# Reading a minibinder interface with a TetR-type protein

The target is an HTH tetR-type domain-containing protein from Alphaproteobacteria.

Target sequence: MLSLPMENTQKVANTRSEHRANTKTSRLEWLAEAKKLLIEGGIEQVKIDRIAKNLGVSRGGFYWFFKSRQDILETLLADWLKIENDPLINALNGHNDTPLDPFFRFFTRLLRERTYSPKLDTAMREWARQNKAAADAVTHVDNRRIEALKQAFLGLNYQPADAFIRARILYYHQIGYYAMNVIETEAQRQQYLPTYFKQLTGFDLPNEILDELYKK

Starting binder: RRDDDDDYEELLEIFKNNPALRRIYKEKYRIMRRGMDDDDDDDGEPDVEDPLDLFMFFLHENFPERQPRRYRRLFRNMDDDELERFFDRL

Structure prediction before any mutation:
Amino acid sequence: MLSLPMENTQKVANTRSEHRANTKTSRLEWLAEAKKLLIEGGIEQVKIDRIAKNLGVSRGGFYWFFKSRQDILETLLADWLKIENDPLINALNGHNDTPLDPFFRFFTRLLRERTYSPKLDTAMREWARQNKAAADAVTHVDNRRIEALKQAFLGLNYQPADAFIRARILYYHQIGYYAMNVIETEAQRQQYLPTYFKQLTGFDLPNEILDELYKK
Amino acid sequence: RRDDDDDYEELLEIFKNNPALRRIYKEKYRIMRRGMDDDDDDDGEPDVEDPLDLFMFFLHENFPERQPRRYRRLFRNMDDDELERFFDRL
């Protein structure tokens, strides 16, 4: 006996054929959309059906790659923790022709949204308020960044205690800048940057570097 | 061109002949069904497309030589009750 009622199956199958057997999603697409939901609405918005809906696919692909919501959240946290994924560390650790080069790259990274967005860092810090694993991760990332900044200040010949406090002041200033949701035009940021650079590092920002920072 | 009944029986035989892989698929299927009932993880309603996509990922990973996309006609011709019975039989 044929196992399919052709007339009814044909109509239902045709309506569903656009969605049936969709295998086009990748693990990275699930992670990217979960990250987007985390940034936009916090931890409570990261749900499997919402990720699938936003991707335009069924939930079946999720369970191929991940065991649960906890699993994808832990993956996001672990990926954020990886030092090679830290854009601020990457800026500080590049090749140096001068001792100021780490600071030129660090400020460039902070100013160019395409290469660094503080929104993920902010979402992780919010999640840390109610989750111990996230709190431990944020502490680890904060300490790691402050240490890298301290090493950059040591390269400028500051004494260790001065280098450490300068690193903390610079880092805390950026956290506060984001937490206060400071809104400035590009012209204002360009106007203020030489003064910020001098106050935070103790050194003048060369005009050539300023021009490079605002060059497309 | 393959007959839909031939494709149906071929898929059942793949599972019959590969019991370790069948257990892996059934565990993922059970985890998915449980996860969809967990309000903390998922607000969505049951949908037969979910187990179908999971099954297609399984086929692509474990049996790429069978060119799993060719089974699309079989699944397109099933209604929701037929698909659910198929997955319950696996």

All structures and binding effects described here are predicted by computation, not measured.

## Around target Arg20

Round 1 makes the binder replacements F75N and R76L in helix 4. Phe75 grazes target Arg20, and Arg76 grazes target Ser17 and Arg20. Per the prediction, the pair appears to compromise binding severely. No reliable bound pose emerges, which such light contacts do little to explain. The starting design remains our baseline, the best design so far.

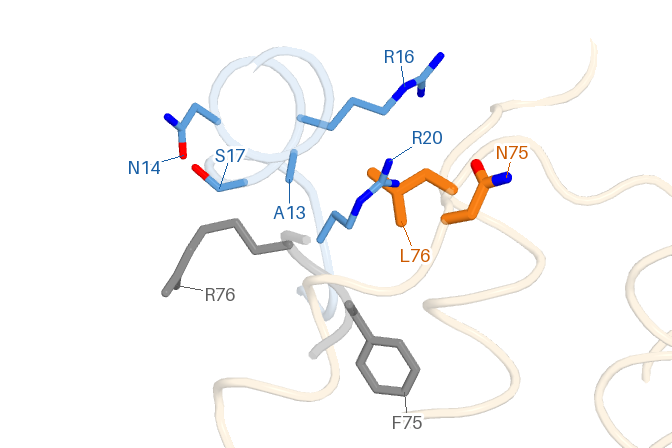
F75N and R76L near target Arg16, Ser17 and Arg20, with old side chains gray, new ones orange and target residues blue. These views use one predicted model apiece and draw its polar contacts as dashes; a bond that most other predictions lack is treated as absent in the text.

Round 2 combines D53E, M78Y and L83V. Asp53, in binder helix 3, hydrogen-bonds to target Ser58 and the Asn22 backbone. Loop residue Met78 brushes target Arg20, against which Leu83 of helix 5 rests. Summed up briefly, predicted binding is far worse. The variant cannot be placed confidently, and the loss cannot be assigned to one replacement.

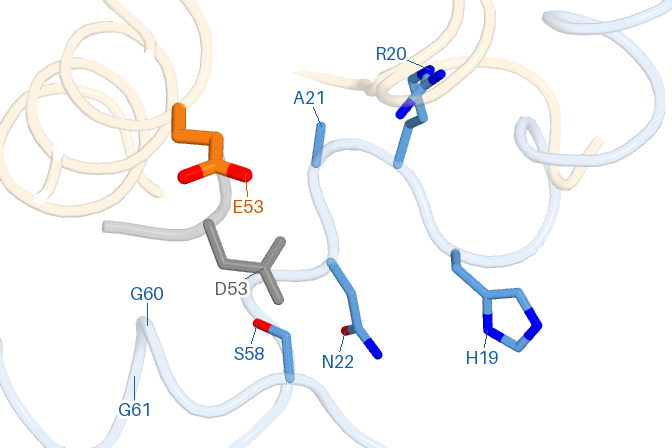
D53E beside target Asn22, Ser58 and Gly60.

## Along the target surface from Ser58 to Phe65

Round 3 introduces F57T, H60Y and D79S. In binder helix 3, Phe57 contacts target Thr23, Gly61, Trp64 and Phe65, and His60 meets target Thr23. Loop residue Asp79 skims target Arg20. Predicted binding by this variant surpasses that of the baseline, and all three replacements carry forward.

Thr57 retains target Trp64 and Phe65, Tyr60 lies against target Lys24, and Ser79 stays peripheral. Binder Ile24 and Glu61 gain packing with target Trp64 and Phe65 respectively, although backbone hydrogen bonds from binder Asp39 and Asp41 disappear. A smaller residue at 57 may let its neighbors settle around these rings, but its effect is not isolated.

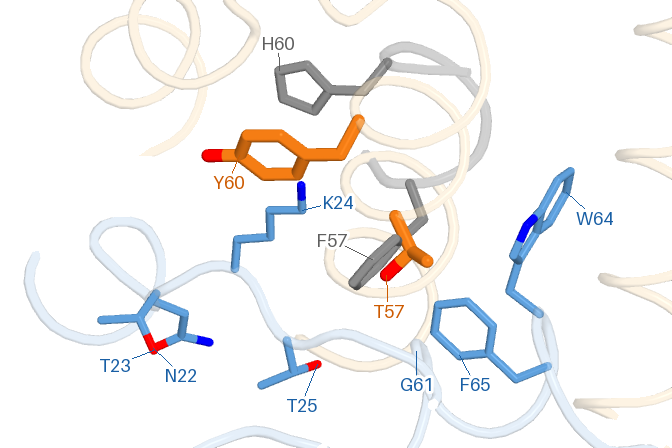
F57T and H60Y with target Lys24, Trp64 and Phe65.

Round 4 tests D41N and D50E. Loop residue Asp41 grazes target Lys47, while Asp50 of helix 3 hydrogen-bonds to target Ser58 and the Arg59 backbone. The variant is modelled to bind the target about as strongly as the baseline, which stays. In a shifted pose, Asn41 brushes target Arg59 and Glu50 forms a salt bridge with it, perhaps offsetting the lost hydrogen bonds.

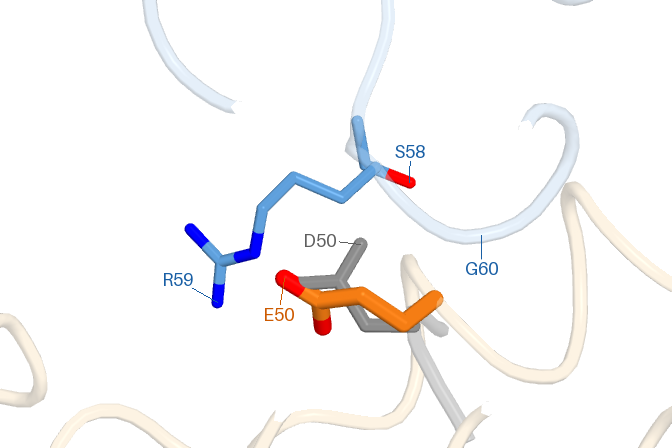
D50E beside target Ser58, Arg59 and Gly60.

Round 5 brings G35A, D53K and L54I. Gly35 of helix 2 skims target Tyr63, Asp53 hydrogen-bonds to target Asn22 and Ser58, and Leu54 of helix 3 rests on target Gly60 and Trp64. Our model estimates that the set greatly diminishes binding, and no dependable pose remains. Lysine may be unwelcome near the positive target Arg59, though either other replacement could be responsible.

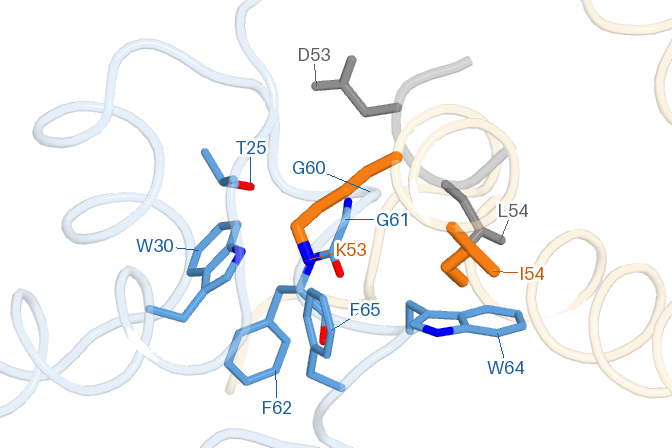
D53K and L54I near target Gly60, Gly61 and Trp64.

Round 6 pairs L54I with M78L. Leu54 sits against target Gly60 and Trp64, while Met78 just reaches target Arg16 and Arg20. The computed affinity trails far behind that of the baseline, with no convincing pose. Suspicion falls on L54I, shared with the previous round. Isoleucine branches closer to the backbone than leucine and may fit poorly where the two helices meet.

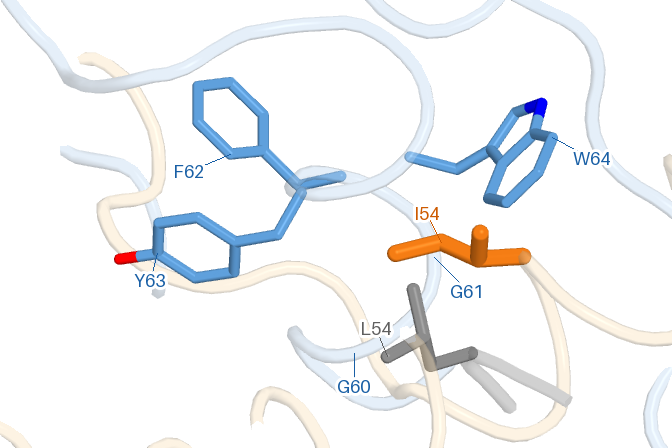
L54I with target Gly60, Tyr63 and Trp64.

Round 7 makes D53E and R76Q. Asp53 hydrogen-bonds to target Asn22 and Ser58, and Arg76 leans on target Ser17. According to the calculation, the pair appears neutral, and it is not kept. Glu53 loses those bonds but still contacts target Ser58 and Gly60, while Gln76 bonds to the target Ser17 backbone. Glutamate thus seems tolerable here, hinting that round 2 suffered from its other replacements, although that baseline differed.

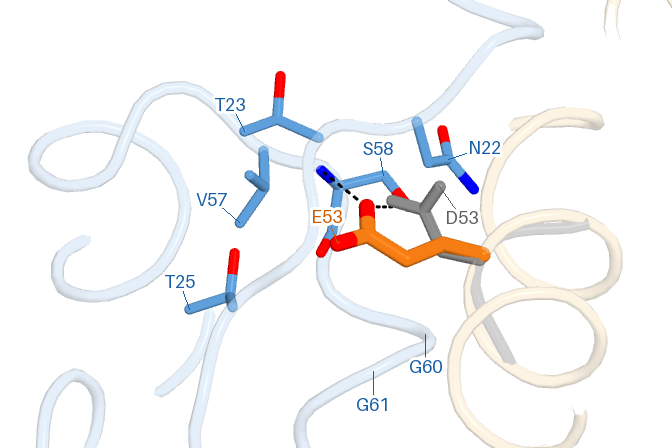
D53E among target Asn22, Ser58 and Gly60.

Round 8 combines M36I, F58L and S79D. Met36 of helix 2 contacts target Arg59 and Tyr63, Phe58 of helix 3 meets target Trp64, and Ser79 grazes target Arg16 and Arg20. In a word, the predicted effect is neutral, so the baseline stands. Ile36 retains only target Arg59, and Leu58 still covers target Trp64, suggesting that a ring is optional there. Restoring Asp79 without evident cost points to positions 57 and 60 for the gain in round 3.

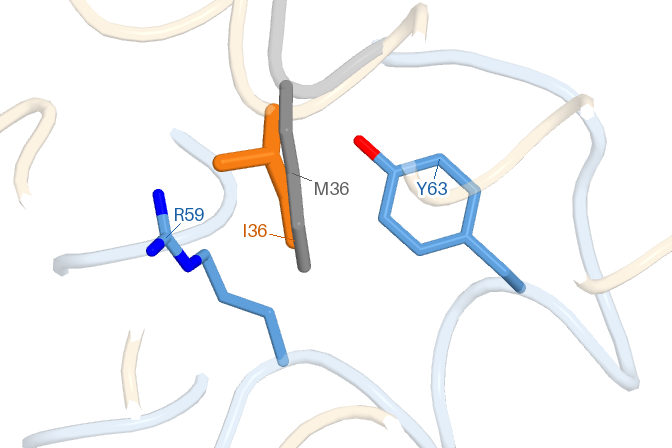
M36I beside target Arg59 and Tyr63.

## Between target Ala21 and Trp64

Round 9 tries I31T and R72Y. Ile31 of helix 2 touches target Lys67, and Arg72 of helix 4 touches target Ala21. Modelled binding falls far short of the baseline's. The pose shifts, Thr31 has no lasting contact, Tyr72 lands on target Trp64, and binder Arg76 loses its packing with target Ser17. The tyrosine may draw the binder into a poorer arrangement, or the loss of nonpolar surface at 31 may matter.

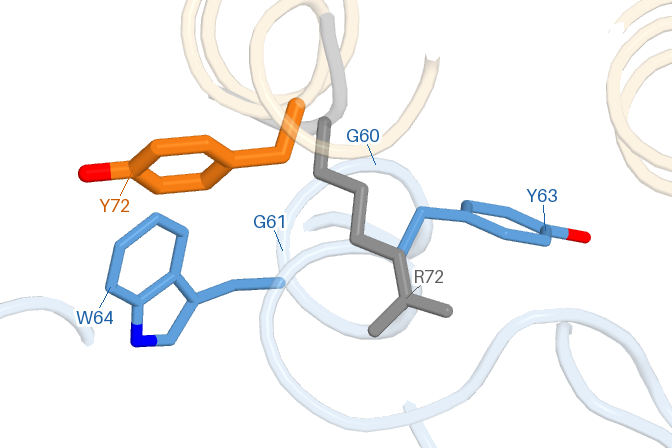
R72Y with target Gly60, Tyr63 and Trp64.

Round 10 introduces D53H and E84L. Asp53 bonds to target Asn22 and Ser58 and lies against Gly60, while Glu84 of helix 5 has no stable target partner. The variant is predicted to bind the target more strongly than the baseline, and both replacements carry forward.

In an adjusted pose, His53 nestles against target Ala21, Val57, Ser58 and Gly61 and hydrogen-bonds to the target backbone at Thr23, Ser58 and Gly61. Binder Leu52 gains contact with target Ala21 as Arg72 loses it. Leu84 still has no stable partner, so histidine is the likelier contributor, though it is not tested alone. Its ring offers both a flat packing surface and hydrogen-bonding nitrogens, which plausibly suits exposed backbone.

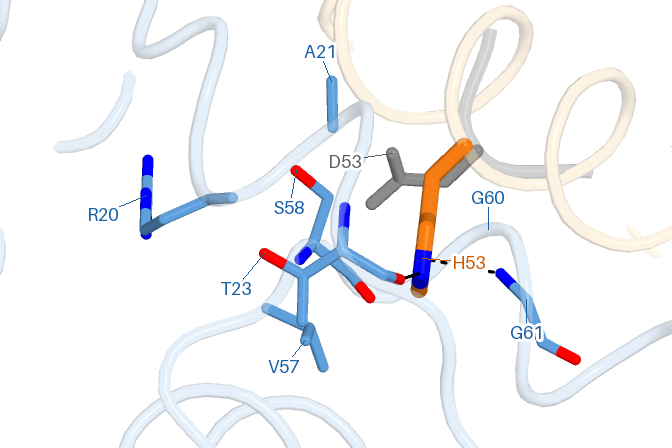
D53H among target Ala21, Thr23, Val57, Ser58 and Gly61.

Round 11 tests T57N and R72A. Thr57 contacts target Gly61, Trp64 and Phe65, and Arg72 now rests on target Asn22. Our model estimates that the pair sharply reduces binding, and it finds no trustworthy pose. Asparagine lacks threonine's methyl group and may suit the aromatic patch poorly, but this round cannot separate the two changes.

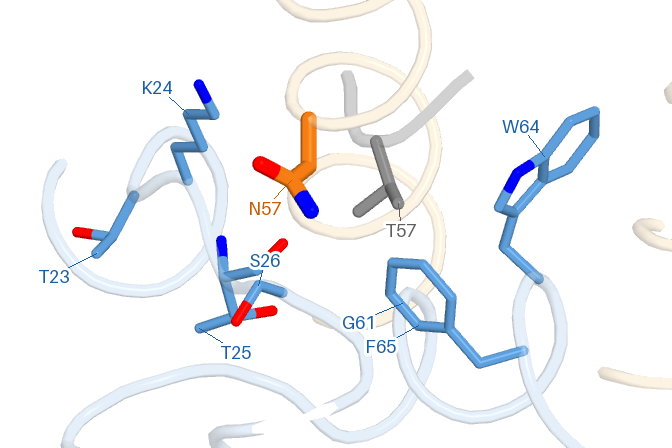
T57N near target Gly61, Trp64 and Phe65.

Round 12 couples T57N with R76N. Thr57 occupies that same aromatic patch, while Arg76 now forms a salt bridge with target Glu18. The expected affinity is far below that of the baseline. Asn57 hydrogen-bonds to target Thr25 and Gly61 and still meets the rings, but the pose moves, the salt bridge goes, and binder His53 loses target Ala21 and Thr23. The new hydrogen bonds may come at the cost of better contacts nearby.

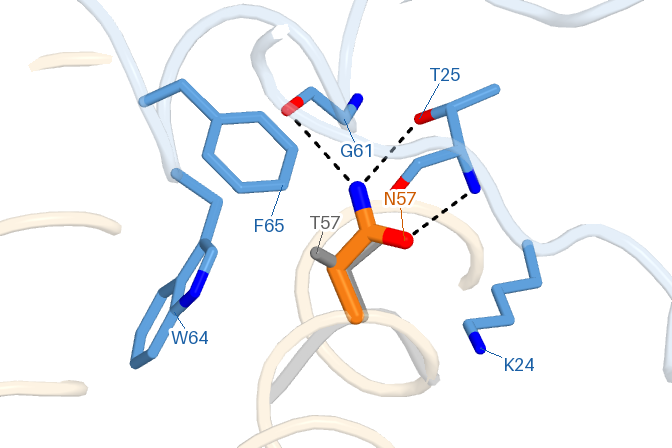
T57N with target Thr25, Gly61, Trp64 and Phe65.

## Around target Tyr63 and Trp64

Round 13 makes L54I, E61I and F75Y. Leu54 contacts target Gly60 and Trp64, Glu61 of helix 3 lies along target Trp64 and Phe65, and Phe75 brushes target Arg16. Per the prediction, the set appears to weaken binding greatly, leaving no well-defined complex. This again fits a poor match for isoleucine at 54, although its companions may contribute.

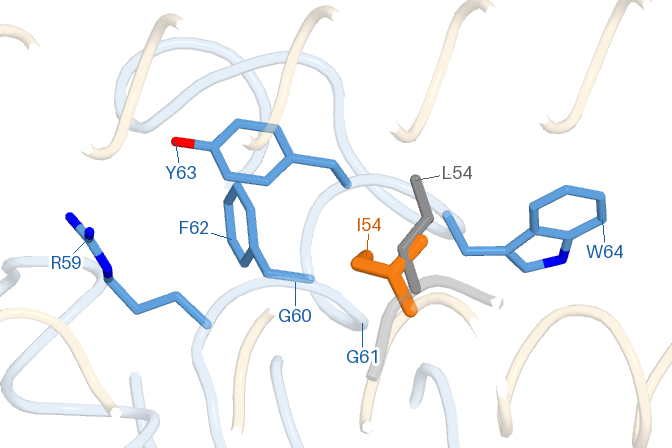
L54I beside target Gly60, Gly61 and Trp64.

Round 14 joins M36I and R72A. Met36 spans target Arg59 and Tyr63, and Arg72 touches target Asn22. The one-word summary of this prediction is neutral, and neither replacement is kept. Ile36 retains target Arg59, Ala72 only grazes target Glu18 and Asn22, and a shift brings binder Leu54 onto target Tyr63. Since R72A is tolerated here, T57N becomes the likelier cause in round 11.

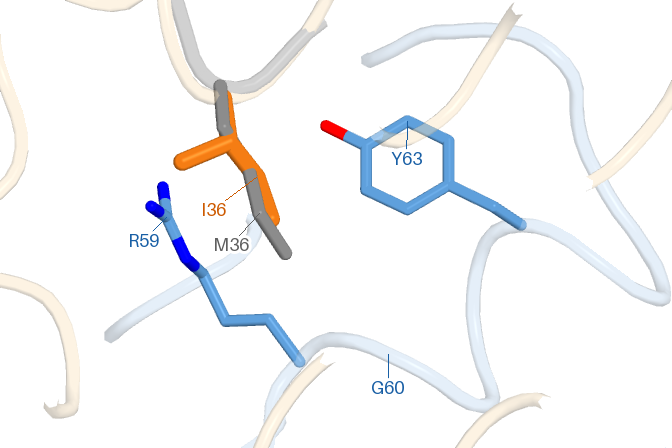
M36I near target Arg59, Gly60 and Tyr63.

Round 15 tries E45V and F58G. Loop residue Glu45 has no persistent target contact, while Phe58 presses against target Trp64. Computed binding trails that of the baseline by a wide margin, and no reliable pose is found. Leucine is tolerated at 58 in round 8, but glycine removes the side chain altogether and tends to destabilize helices, making it the probable cause.

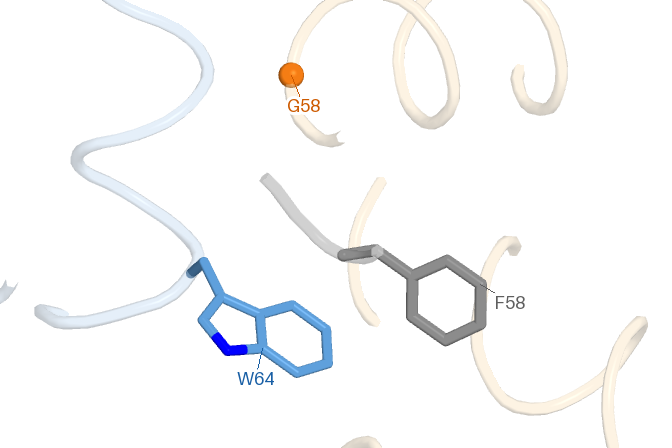
F58G beside target Trp64.

Round 16 combines K28E, M56R and E61D. Lys28 of helix 2 lies against target Trp64 and bonds to its backbone. In helix 3, Met56 skims target Ala21 and Asn22, and Glu61 contacts target Trp64 and Phe65. Our model estimates a large drop in binding, with no credible pose. Reversing the charge at 28, adding one near a basic target stretch at 56, or shortening 61 could each do harm.

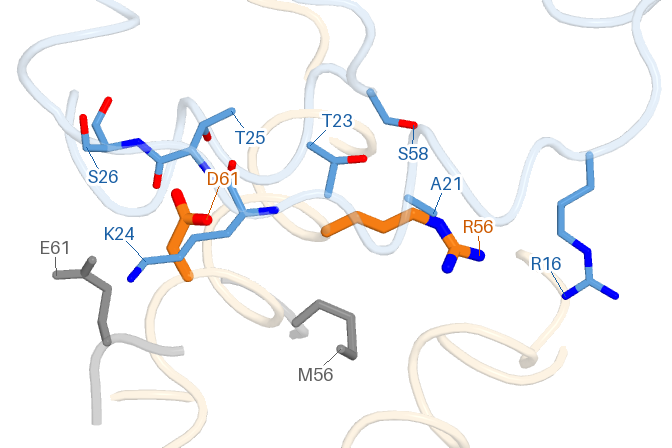
M56R and E61D near target Ala21, Thr23 and Lys24.

## The whole interface

The best design comes from round 10 and carries D53H, F57T, H60Y, D79S and E84L. It is predicted to bind far better than the start, with a confidently modelled interface.

Final binder: RRDDDDDYEELLEIFKNNPALRRIYKEKYRIMRRGMDDDDDDDGEPDVEDPLHLFMTFLYENFPERQPRRYRRLFRNMSDDELLRFFDRL

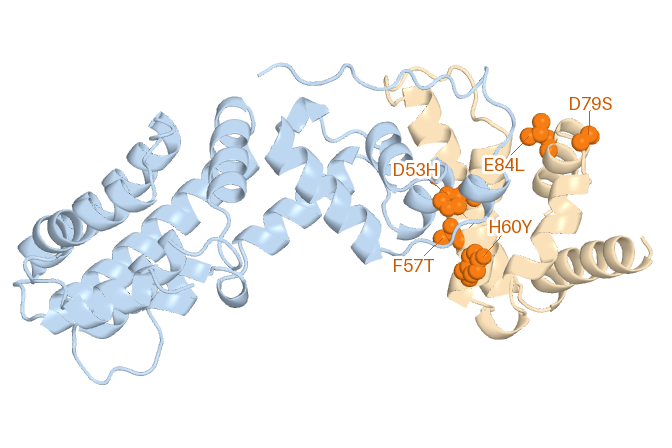
The final complex, with the target pale blue, the binder pale orange and side chains that differ from the start as orange spheres.

The predictions favor a binder whose helix 3 lies closely over target Gly60, Gly61, Trp64 and Phe65. On that helix they favor histidine at 53 for packing and backbone hydrogen bonds, leucine at 54, compact threonine at 57 together with tyrosine at 60, and a sizeable hydrophobic residue at 58. Binder Ile24, Lys28 and Glu61 complete the surroundings of target Trp64.

At the edges, modelled salt bridges pair binder Glu49, Asp50 and Asp80 with target Arg20, Arg59 and Arg16 respectively, and binder Arg76 with target Glu18. Binder positions 36 and 79 appear more forgiving.

The predictions argue most consistently against isoleucine at 54 and asparagine at 57, and more tentatively against glycine at 58, lysine at 53 and tyrosine at 72. Each warning is an inference, since every one of these replacements comes with other changes.